Edits to an antibody Fv against ribosomal protein bS6

The target was small ribosomal subunit protein bS6 from Candidatus Desantisbacteria: MLRNYECVLVLDVVATDEEKEGIIQKIKEMLIQNQGEIEKVEEWGKRALAYSIKKKNEGNYLWLALKGNPELVKDMESYLKLNERILRHLILTRKVPAKIKIQKVKPKEMSANEQR

The starting Fv, with heavy (H:) and light (L:) chains each numbered sequentially, was: VH: QVQLVESGGGVVQPGRSLRLSCAASGFTFRVIDMHWVRQAPGKGLEWVALISHNSDEIYYADSVKGRFTISRDNSKNTVYLQVNTLRAEDTALYYCARENPFVSSGDRGSLDYWGQGTLVTVSS VL: QSVLTQPPSVSAAPGQMVTISCSGSSSNIGSNGVSWYQHLPGTAPKLLIYDNNKRRSGIPDRFSGSKSGTSVTLGITGLQTGDEADYYCGTWDSSSNTAVFGGGTKLTVL

Co-folded model of the target and the binder:
């Protein structure tokens, strides 16, 4: 059964376009394996962190709305933990598709306070 | 480095066929939707066709339906355009372009990398 | 006939500002993100703006985009002679399941 997820990524600001794209492409590979798709991608841009992460005071925020089977989260967690350009990540289950959800998701609530 | 290299263009008579190819490198081709866009001499850009990453969605411009066939081979990182029953108005520079991976699945037609094009001239 | 309507040309002096409009319908601009492309003679088209107002990385912030209803606008400030090009808007049309472009706008600097 397919489920809806949100994923917030806090990327090192030095991550290149090629590195950011590689992350998206790897997520798309995992979605193919988990019968899913990216429903929405939003670049929230560079933002100050509430506190330092690995001696960084800012991050580039990327928000994704995803659909996939439950194994998607496990695959994504394994990949995201290993990517050195990702300072933090958060994956949440949602009950509604991204097209219904207002694009005013509040990224500040998800910034440097995320614990791993 | 993302690269798209088109080939297969040439001068052909009306009613003939060509097979255009686009070799892709520098990205994970098998997860990216691909497009063909053309530009006739002195004219603007005209979208031609789209093929989704797994070939399960294929769309054509009305001007080429029934005559052109888009396909892809993900093992070769290549997209093709079979251009049949060519007419004088098909004379154009044919670009291969990839779908921007940063847009939503429902928002198509954002083309972030283009090749330099291959010229098709349909002449008697 | 282009599905999306753009002025055929615009002009301004170096250092000035121009806007380029692109009008469509509810099935294209009204429902889908719009991209802007710069096409310099002898080169491939270059994506400037996607999703109405998002600059592609490496594009200077003097390029901007906005959407209102079924119309979008490309703004270019601080014009340089190197900005002289054709500019196209493009988007998806959900009613026909096709991508569509405007007819293009030739920007002349000076």
């Amino acid at each position: 059964m397919l489920r809806n997820y949100e994923c917030v990524l806090v990327l090192d600001v030095v991550a290149t376009d090629e590195e950011k794209e590689g992350i998206i492409q790897k997520i798309k590979e995992m979605l193919i394996q988990n019968q899913g798709e990216i429903e929405k991608v939003e670049e929230w841009g560079k933002r100050a962190l509430a506190y330092s992460i690995k001696k960084k005071n800012e991050g580039n925020y990327l928000w994704l709305a995803l659909k996939g089977n439950p194994e998607l989260v496990k695959d994504m967690e394994s990949y995201l933990k290993l990517n050195e350009r990702i300072l933090r990540h958060l994956i949440l289950t949602r009950k509604v598709p991204a097209k219904i959800k207002i694009q005013k998701v509040k990224p500040k609530e998800m910034s440097a306070n995320e614990q791993r | 480095q993302v690269q798209l290299v088109e080939s297969g263009g040439g001068v052909v008579q009306p009613g003939r066929s060509l097979r255009l190819s686009c070799a892709a490198s520098g990205f994970t081709f098998r997860v990216i939707d691909m497009h063909w866009v053309r530009q006739a001499p002195g004219k603007g850009l005209e979208w031609v066709a789209l093929i989704s990453h797994n070939s399960d969605e294929i769309y054509y411009a009305d001007s080429v339906k029934g005559r052109f066939t888009i396909s892809r081979d993900n093992s070769k990182n290549t997209v093709y355009l079979q251009v049949n029953t060519l007419r004088a108005e098909d004379t154009a520079l044919y670009y291969c372009a990839r779908e921007n991976p940063f847009v939503s699945s429902g928002d198509r037609g954002s083309l972030d990398y283009w090749g330099q094009g291959t010229l098709v001239t349909v002449s008697s | 006939q282009s599905v999306l309507t753009q002025p055929p040309s615009v002009s301004a002096a170096p250092g000035q500002m121009v806007t380029i409009s692109c009008s469509g319908s509810s099935s294209n601009i009204g429902s889908n993100g719009v991209s802007w492309y710069q096409h310099l003679p002898g080169t491939a088209p270059k994506l400037l703006i996607y999703d109405n107002n998002k600059r592609r990385s490496g594009i200077p912030d003097r390029f901007s985009g906005s959407k209102s209803g079924t119309s979008v606008t490309l703004g270019i400030t601080g014009l340089q002679t190197g900005d002289e090009a054709d500019y196209y808007c493009g988007t998806w049309d959900s009613s026909s399941n096709t991508a569509v472009f405007g007819g293009g706008t030739k920007l002349t600097v000076l």

All structures and binding changes described here were predicted by computation, not observed.

The first mutant carried H:F102D, in CDR-H3, where the phenylalanine had packed against the target's K20, E21 and I24. Compared with the starting design, it gave far looser predicted binding. No reliable pose emerged. Aspartate probably failed to cover I24 and brought negative charge too near E21.

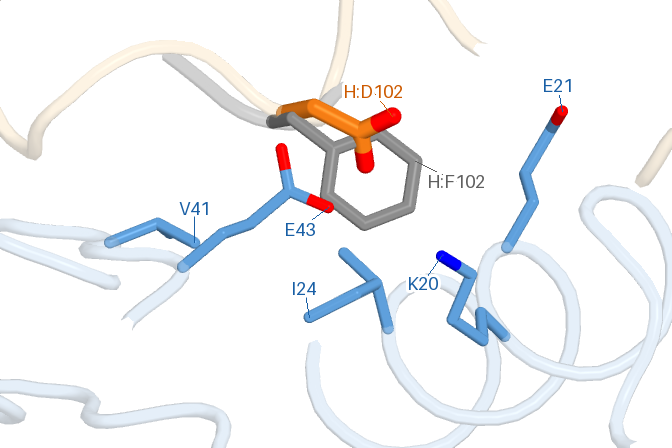
H:F102D laid onto the earlier pose near target K20, E21 and I24, with the old side chain gray, the new one orange and target residues blue. Each close-up shows one of several predicted models, with close polar atoms joined by dashes; some don't hold up in repeat predictions, and the text doesn't count them.

H:G106K replaced a CDR-H3 glycine that had no steady contact with the target. Its predicted effect was stronger binding, and this mutant became the working design. The lysine formed a salt bridge with target E37, apparently putting an idle position to use against an acidic strand.

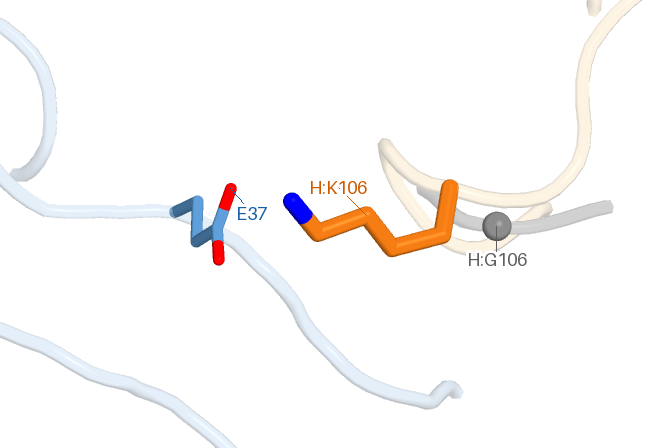
H:G106K beside target E37.

H:T28K and H:F102N were tried together. The CDR-H1 threonine had hydrogen-bonded to target Q25 and packed against Q25 and E29, while H:F102 lay on K20, E21 and I24. The pair was predicted to reduce affinity sharply relative to the working design. It yielded no dependable pose. Neither edit was isolated, although losing the aromatic ring would fit the result for H:F102D.

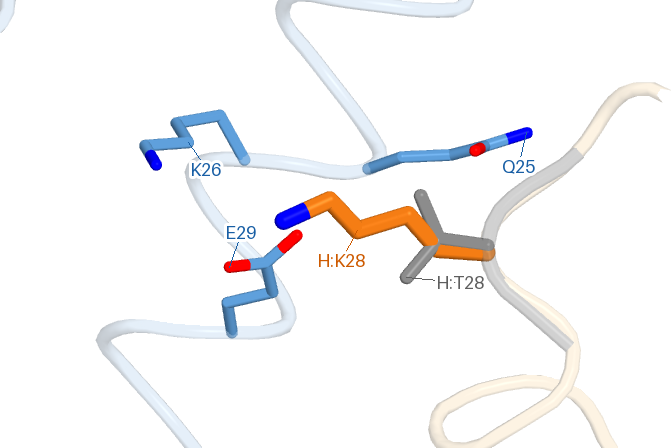
H:T28K laid onto the earlier pose near target Q25, K26 and E29.

The next mutant combined H:F27S and H:S105Y. H:F27, in CDR-H1, only grazed target E21 and Q25, whereas H:S105, in CDR-H3, hydrogen-bonded to the backbone of target I38. In predicted binding, the working design had a large advantage. The mutant could not be placed with confidence, and either edit might have disturbed its loop.

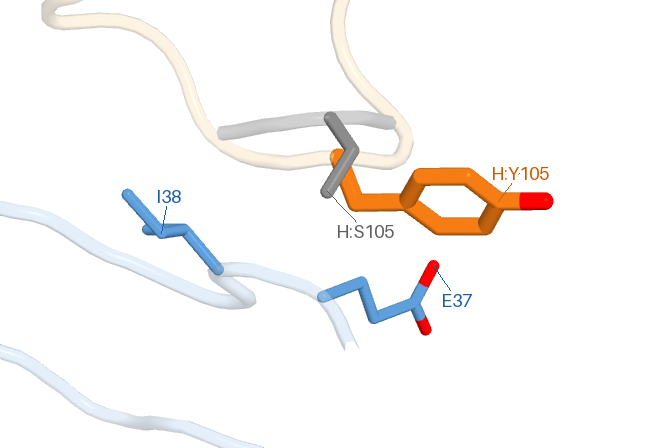
H:S105Y laid onto the earlier pose near target E37 and I38.

H:T28I changed the threonine that met target Q25 and E29. It produced about the same modelled binding as the working design and was not kept. Isoleucine retained the backbone hydrogen bond to Q25 and packed against Q25 and K26. The threonine's hydroxyl therefore seemed dispensable, at least with another branched side chain in its place.

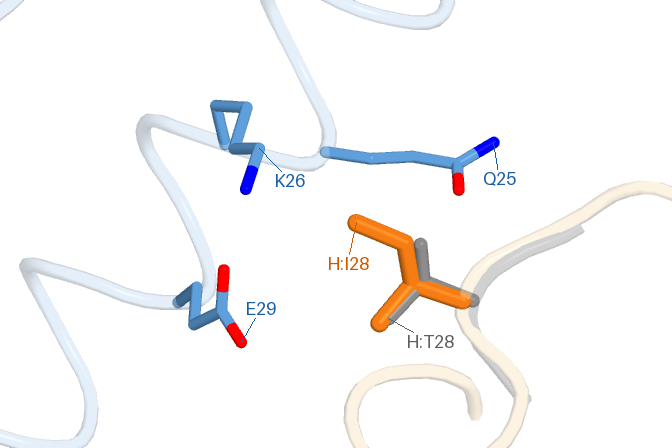
H:T28I among target Q25, K26 and E29.

H:R30W and H:F102Y came as a pair. The CDR-H1 arginine had packed against target E29 and formed a salt bridge with it, and the phenylalanine covered K20, E21 and I24. Binding was expected to get stronger, and both edits entered the working design. Tryptophan gave up the salt bridge but spanned target E29 and I32, tyrosine kept the phenylalanine's contacts, and H:S104 gained packing against target E39. Covering the hydrophobic I32 was a plausible benefit, though this mutant alone could not apportion the credit.

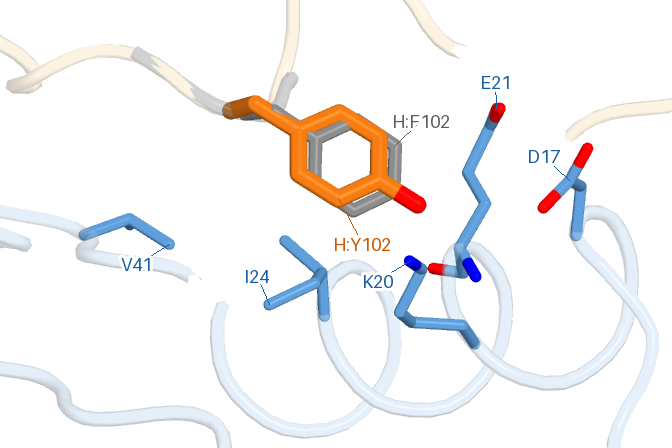
H:F102Y with target K20, E21 and I24.

H:W30I altered the tryptophan lying across target E29 and I32. It was predicted to be an affinity-reducing change and was dropped. Isoleucine only brushed I32, suggesting that this position needed reach and a broad face as well as hydrophobicity.

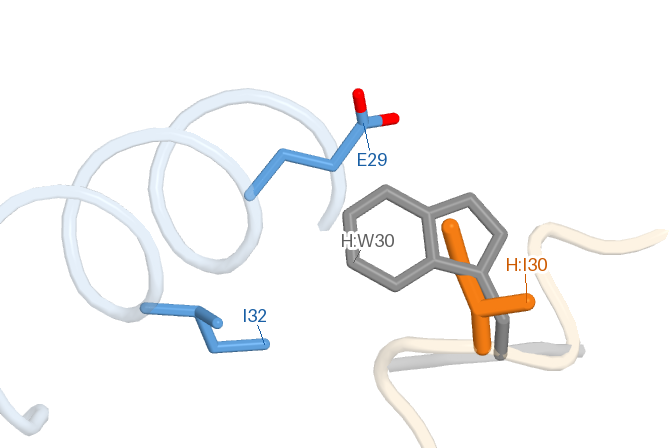
H:W30I near target E29 and I32.

H:W30L replaced the same tryptophan, together with L:S57R, at a CDR-L2 serine that hydrogen-bonded to target D17. The predicted advantage went to the working design. Arginine packed against D17 and formed salt bridges with D17 and E21, and H:V31 picked up target Q25, but leucine made no lasting contact. The smaller side chain at H:30 probably cost more than the new contacts returned, though the arginine's own effect remained unknown.

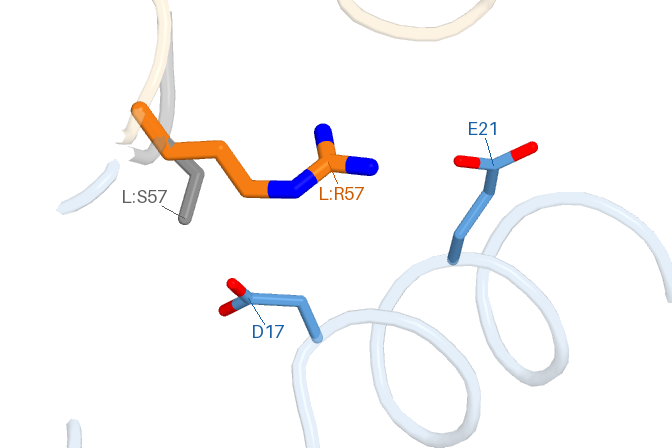
L:S57R with target D17 and E21.

H:Y102F reverted the tyrosine resting on target K20, E21 and I24. It gave roughly equivalent predicted binding, and the working design kept tyrosine. Phenylalanine packed against the same residues, so the ring appeared to matter more than the hydroxyl. This also pointed to H:R30W as the main source of the earlier paired gain.

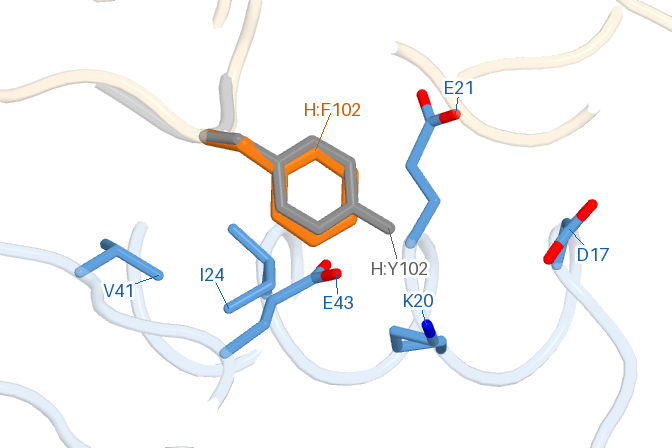
H:Y102F with target K20, E21 and I24.

H:V31P changed a CDR-H1 valine that packed against target K28, E29 and I32. The predicted effect was much weaker binding than the working design's. No credible pose was found. Proline restricts the backbone and lacks an amide hydrogen, so it may have distorted the stretch of loop that lay along the target helix.

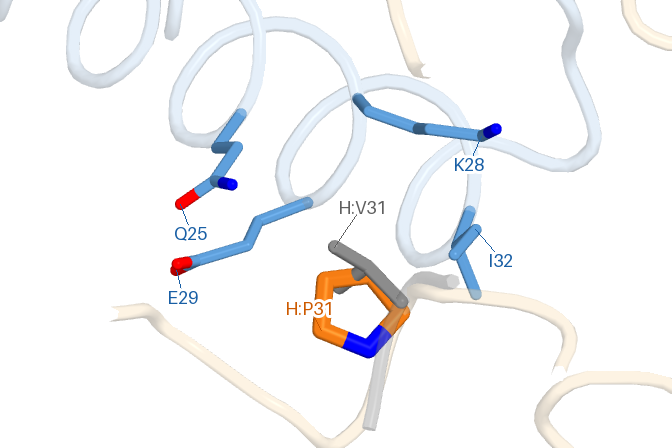
H:V31P near target K28, E29 and I32.

L:Y50E replaced a framework tyrosine that had hydrogen-bonded to target E43 at the start but by now made only marginal contact. It was computed to be strongly affinity-reducing and was discarded. The complex had no trustworthy pose. So light a contact hardly explained the loss, but repulsion from E43 or poorer support for neighboring loops could have contributed.

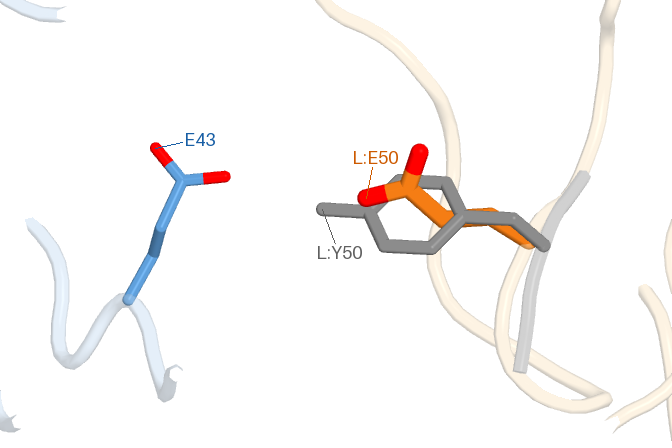
L:Y50E laid onto the earlier pose near target E43.

H:S105Y was then tried alone, at the serine bonded to the backbone of target I38. The comparison of predicted binding favored the working design. Tyrosine lost those hydrogen bonds and only skimmed target E37 and I38. Its bulk probably kept the loop from approaching the strand closely.

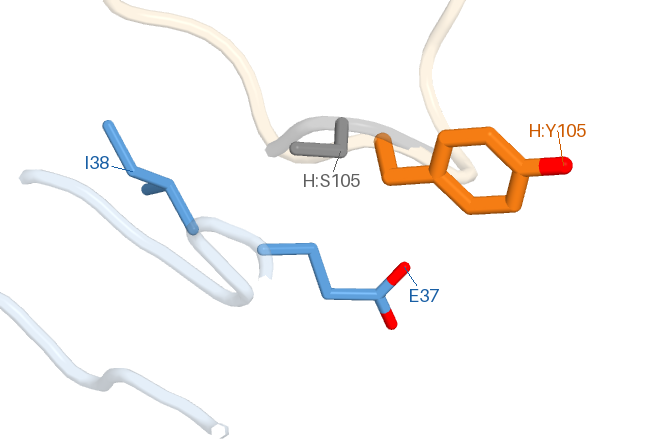
H:S105Y near target E37 and I38, with the old binder laid onto the new pose.

H:W30L was next paired with H:P101Y. The tryptophan had covered target E29 and I32, and the CDR-H3 proline had packed against target E21. Together they produced far looser modelled binding than the working design. Leucine again lacked steady contact. H:Y101 packed against E21 and I24 and H:Y102 gained a hydrogen bond to target E43, but L:K54 lost its bond to the backbone of target V41. Removing the proline may have reshaped CDR-H3 and compounded the loss of tryptophan, though that edit was not tested alone.

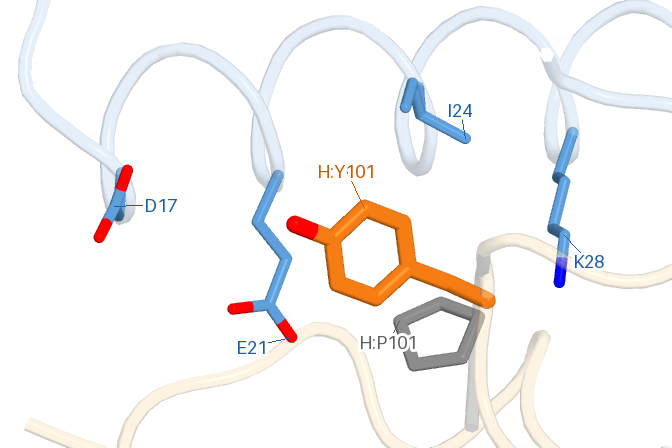
H:P101Y with target E21 and I24.

H:F27L changed the phenylalanine that lightly touched target E21 and Q25. Binding was expected to become much weaker, and the working design stood. As with the mutant containing H:F27S, no pose was convincing. Target contacts did not account for this. Phenylalanine here commonly packs into the antibody itself, so it probably held CDR-H1 in shape.

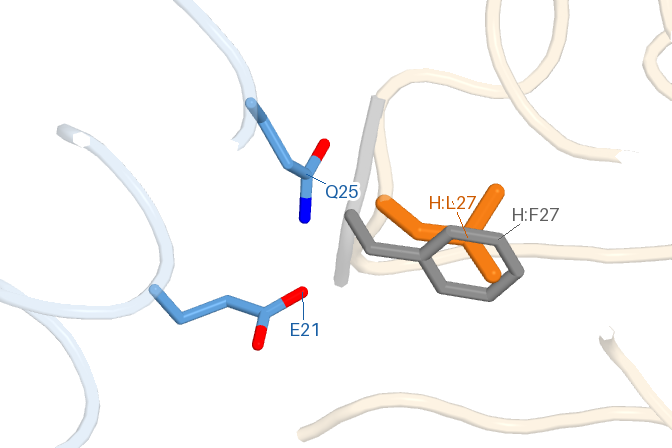
H:F27L near target E21 and Q25.

H:I32F replaced a CDR-H1 isoleucine that just reached target K28. It was predicted to enhance affinity and was carried into the working design. Phenylalanine packed against target Q25, while H:T28 stopped packing there but kept its hydrogen bonds. The larger ring probably filled the space against the helix more fully.

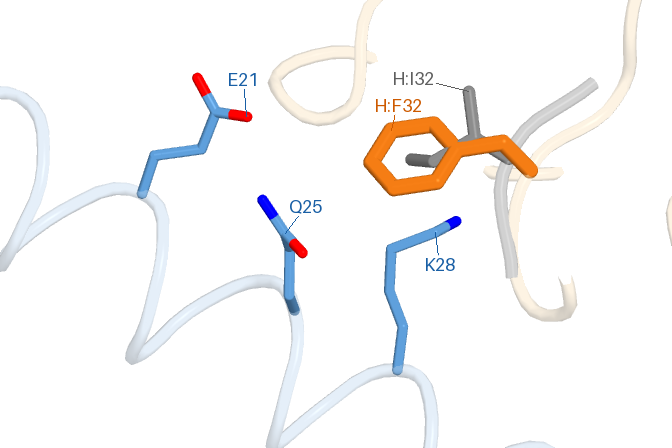
H:I32F among target E21, Q25 and K28.

The best design overall carried H:R30W, H:I32F, H:F102Y and H:G106K. It had a confidently modelled interface and far better predicted binding than the start.

Its sequence was: VH: QVQLVESGGGVVQPGRSLRLSCAASGFTFWVFDMHWVRQAPGKGLEWVALISHNSDEIYYADSVKGRFTISRDNSKNTVYLQVNTLRAEDTALYYCARENPYVSSKDRGSLDYWGQGTLVTVSS VL: QSVLTQPPSVSAAPGQMVTISCSGSSSNIGSNGVSWYQHLPGTAPKLLIYDNNKRRSGIPDRFSGSKSGTSVTLGITGLQTGDEADYYCGTWDSSSNTAVFGGGTKLTVL

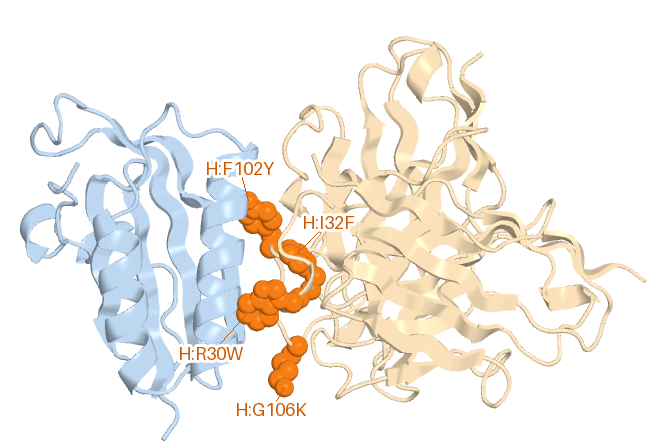
The whole final complex, with the target pale blue, the binder pale orange and side chains differing from the start as orange spheres.

Overall, the predictions favored aromatic packing along the target's helix: tryptophan at H:30 over E29 and I32, phenylalanine at H:32 against Q25, and tyrosine or phenylalanine at H:102 over E21 and I24. H:V31 sat on K28, E29 and I32, while H:28 accepted threonine or isoleucine with its backbone bonded to Q25. Along the target's strands, the predictions favored a small serine at H:105 bonded to the I38 backbone and lysine at H:106 paired with E37. The final model also had H:R98 paired with target E21, L:K54 with E42 and L:S57 with D17, although those contacts were not tested singly.

The predictions argued against acidic residues at H:102 or L:50, smaller aliphatic residues at H:30, proline at H:31 and bulk at H:105. They also favored leaving H:F27 intact despite its slight contact with the target and, less certainly, keeping H:P101.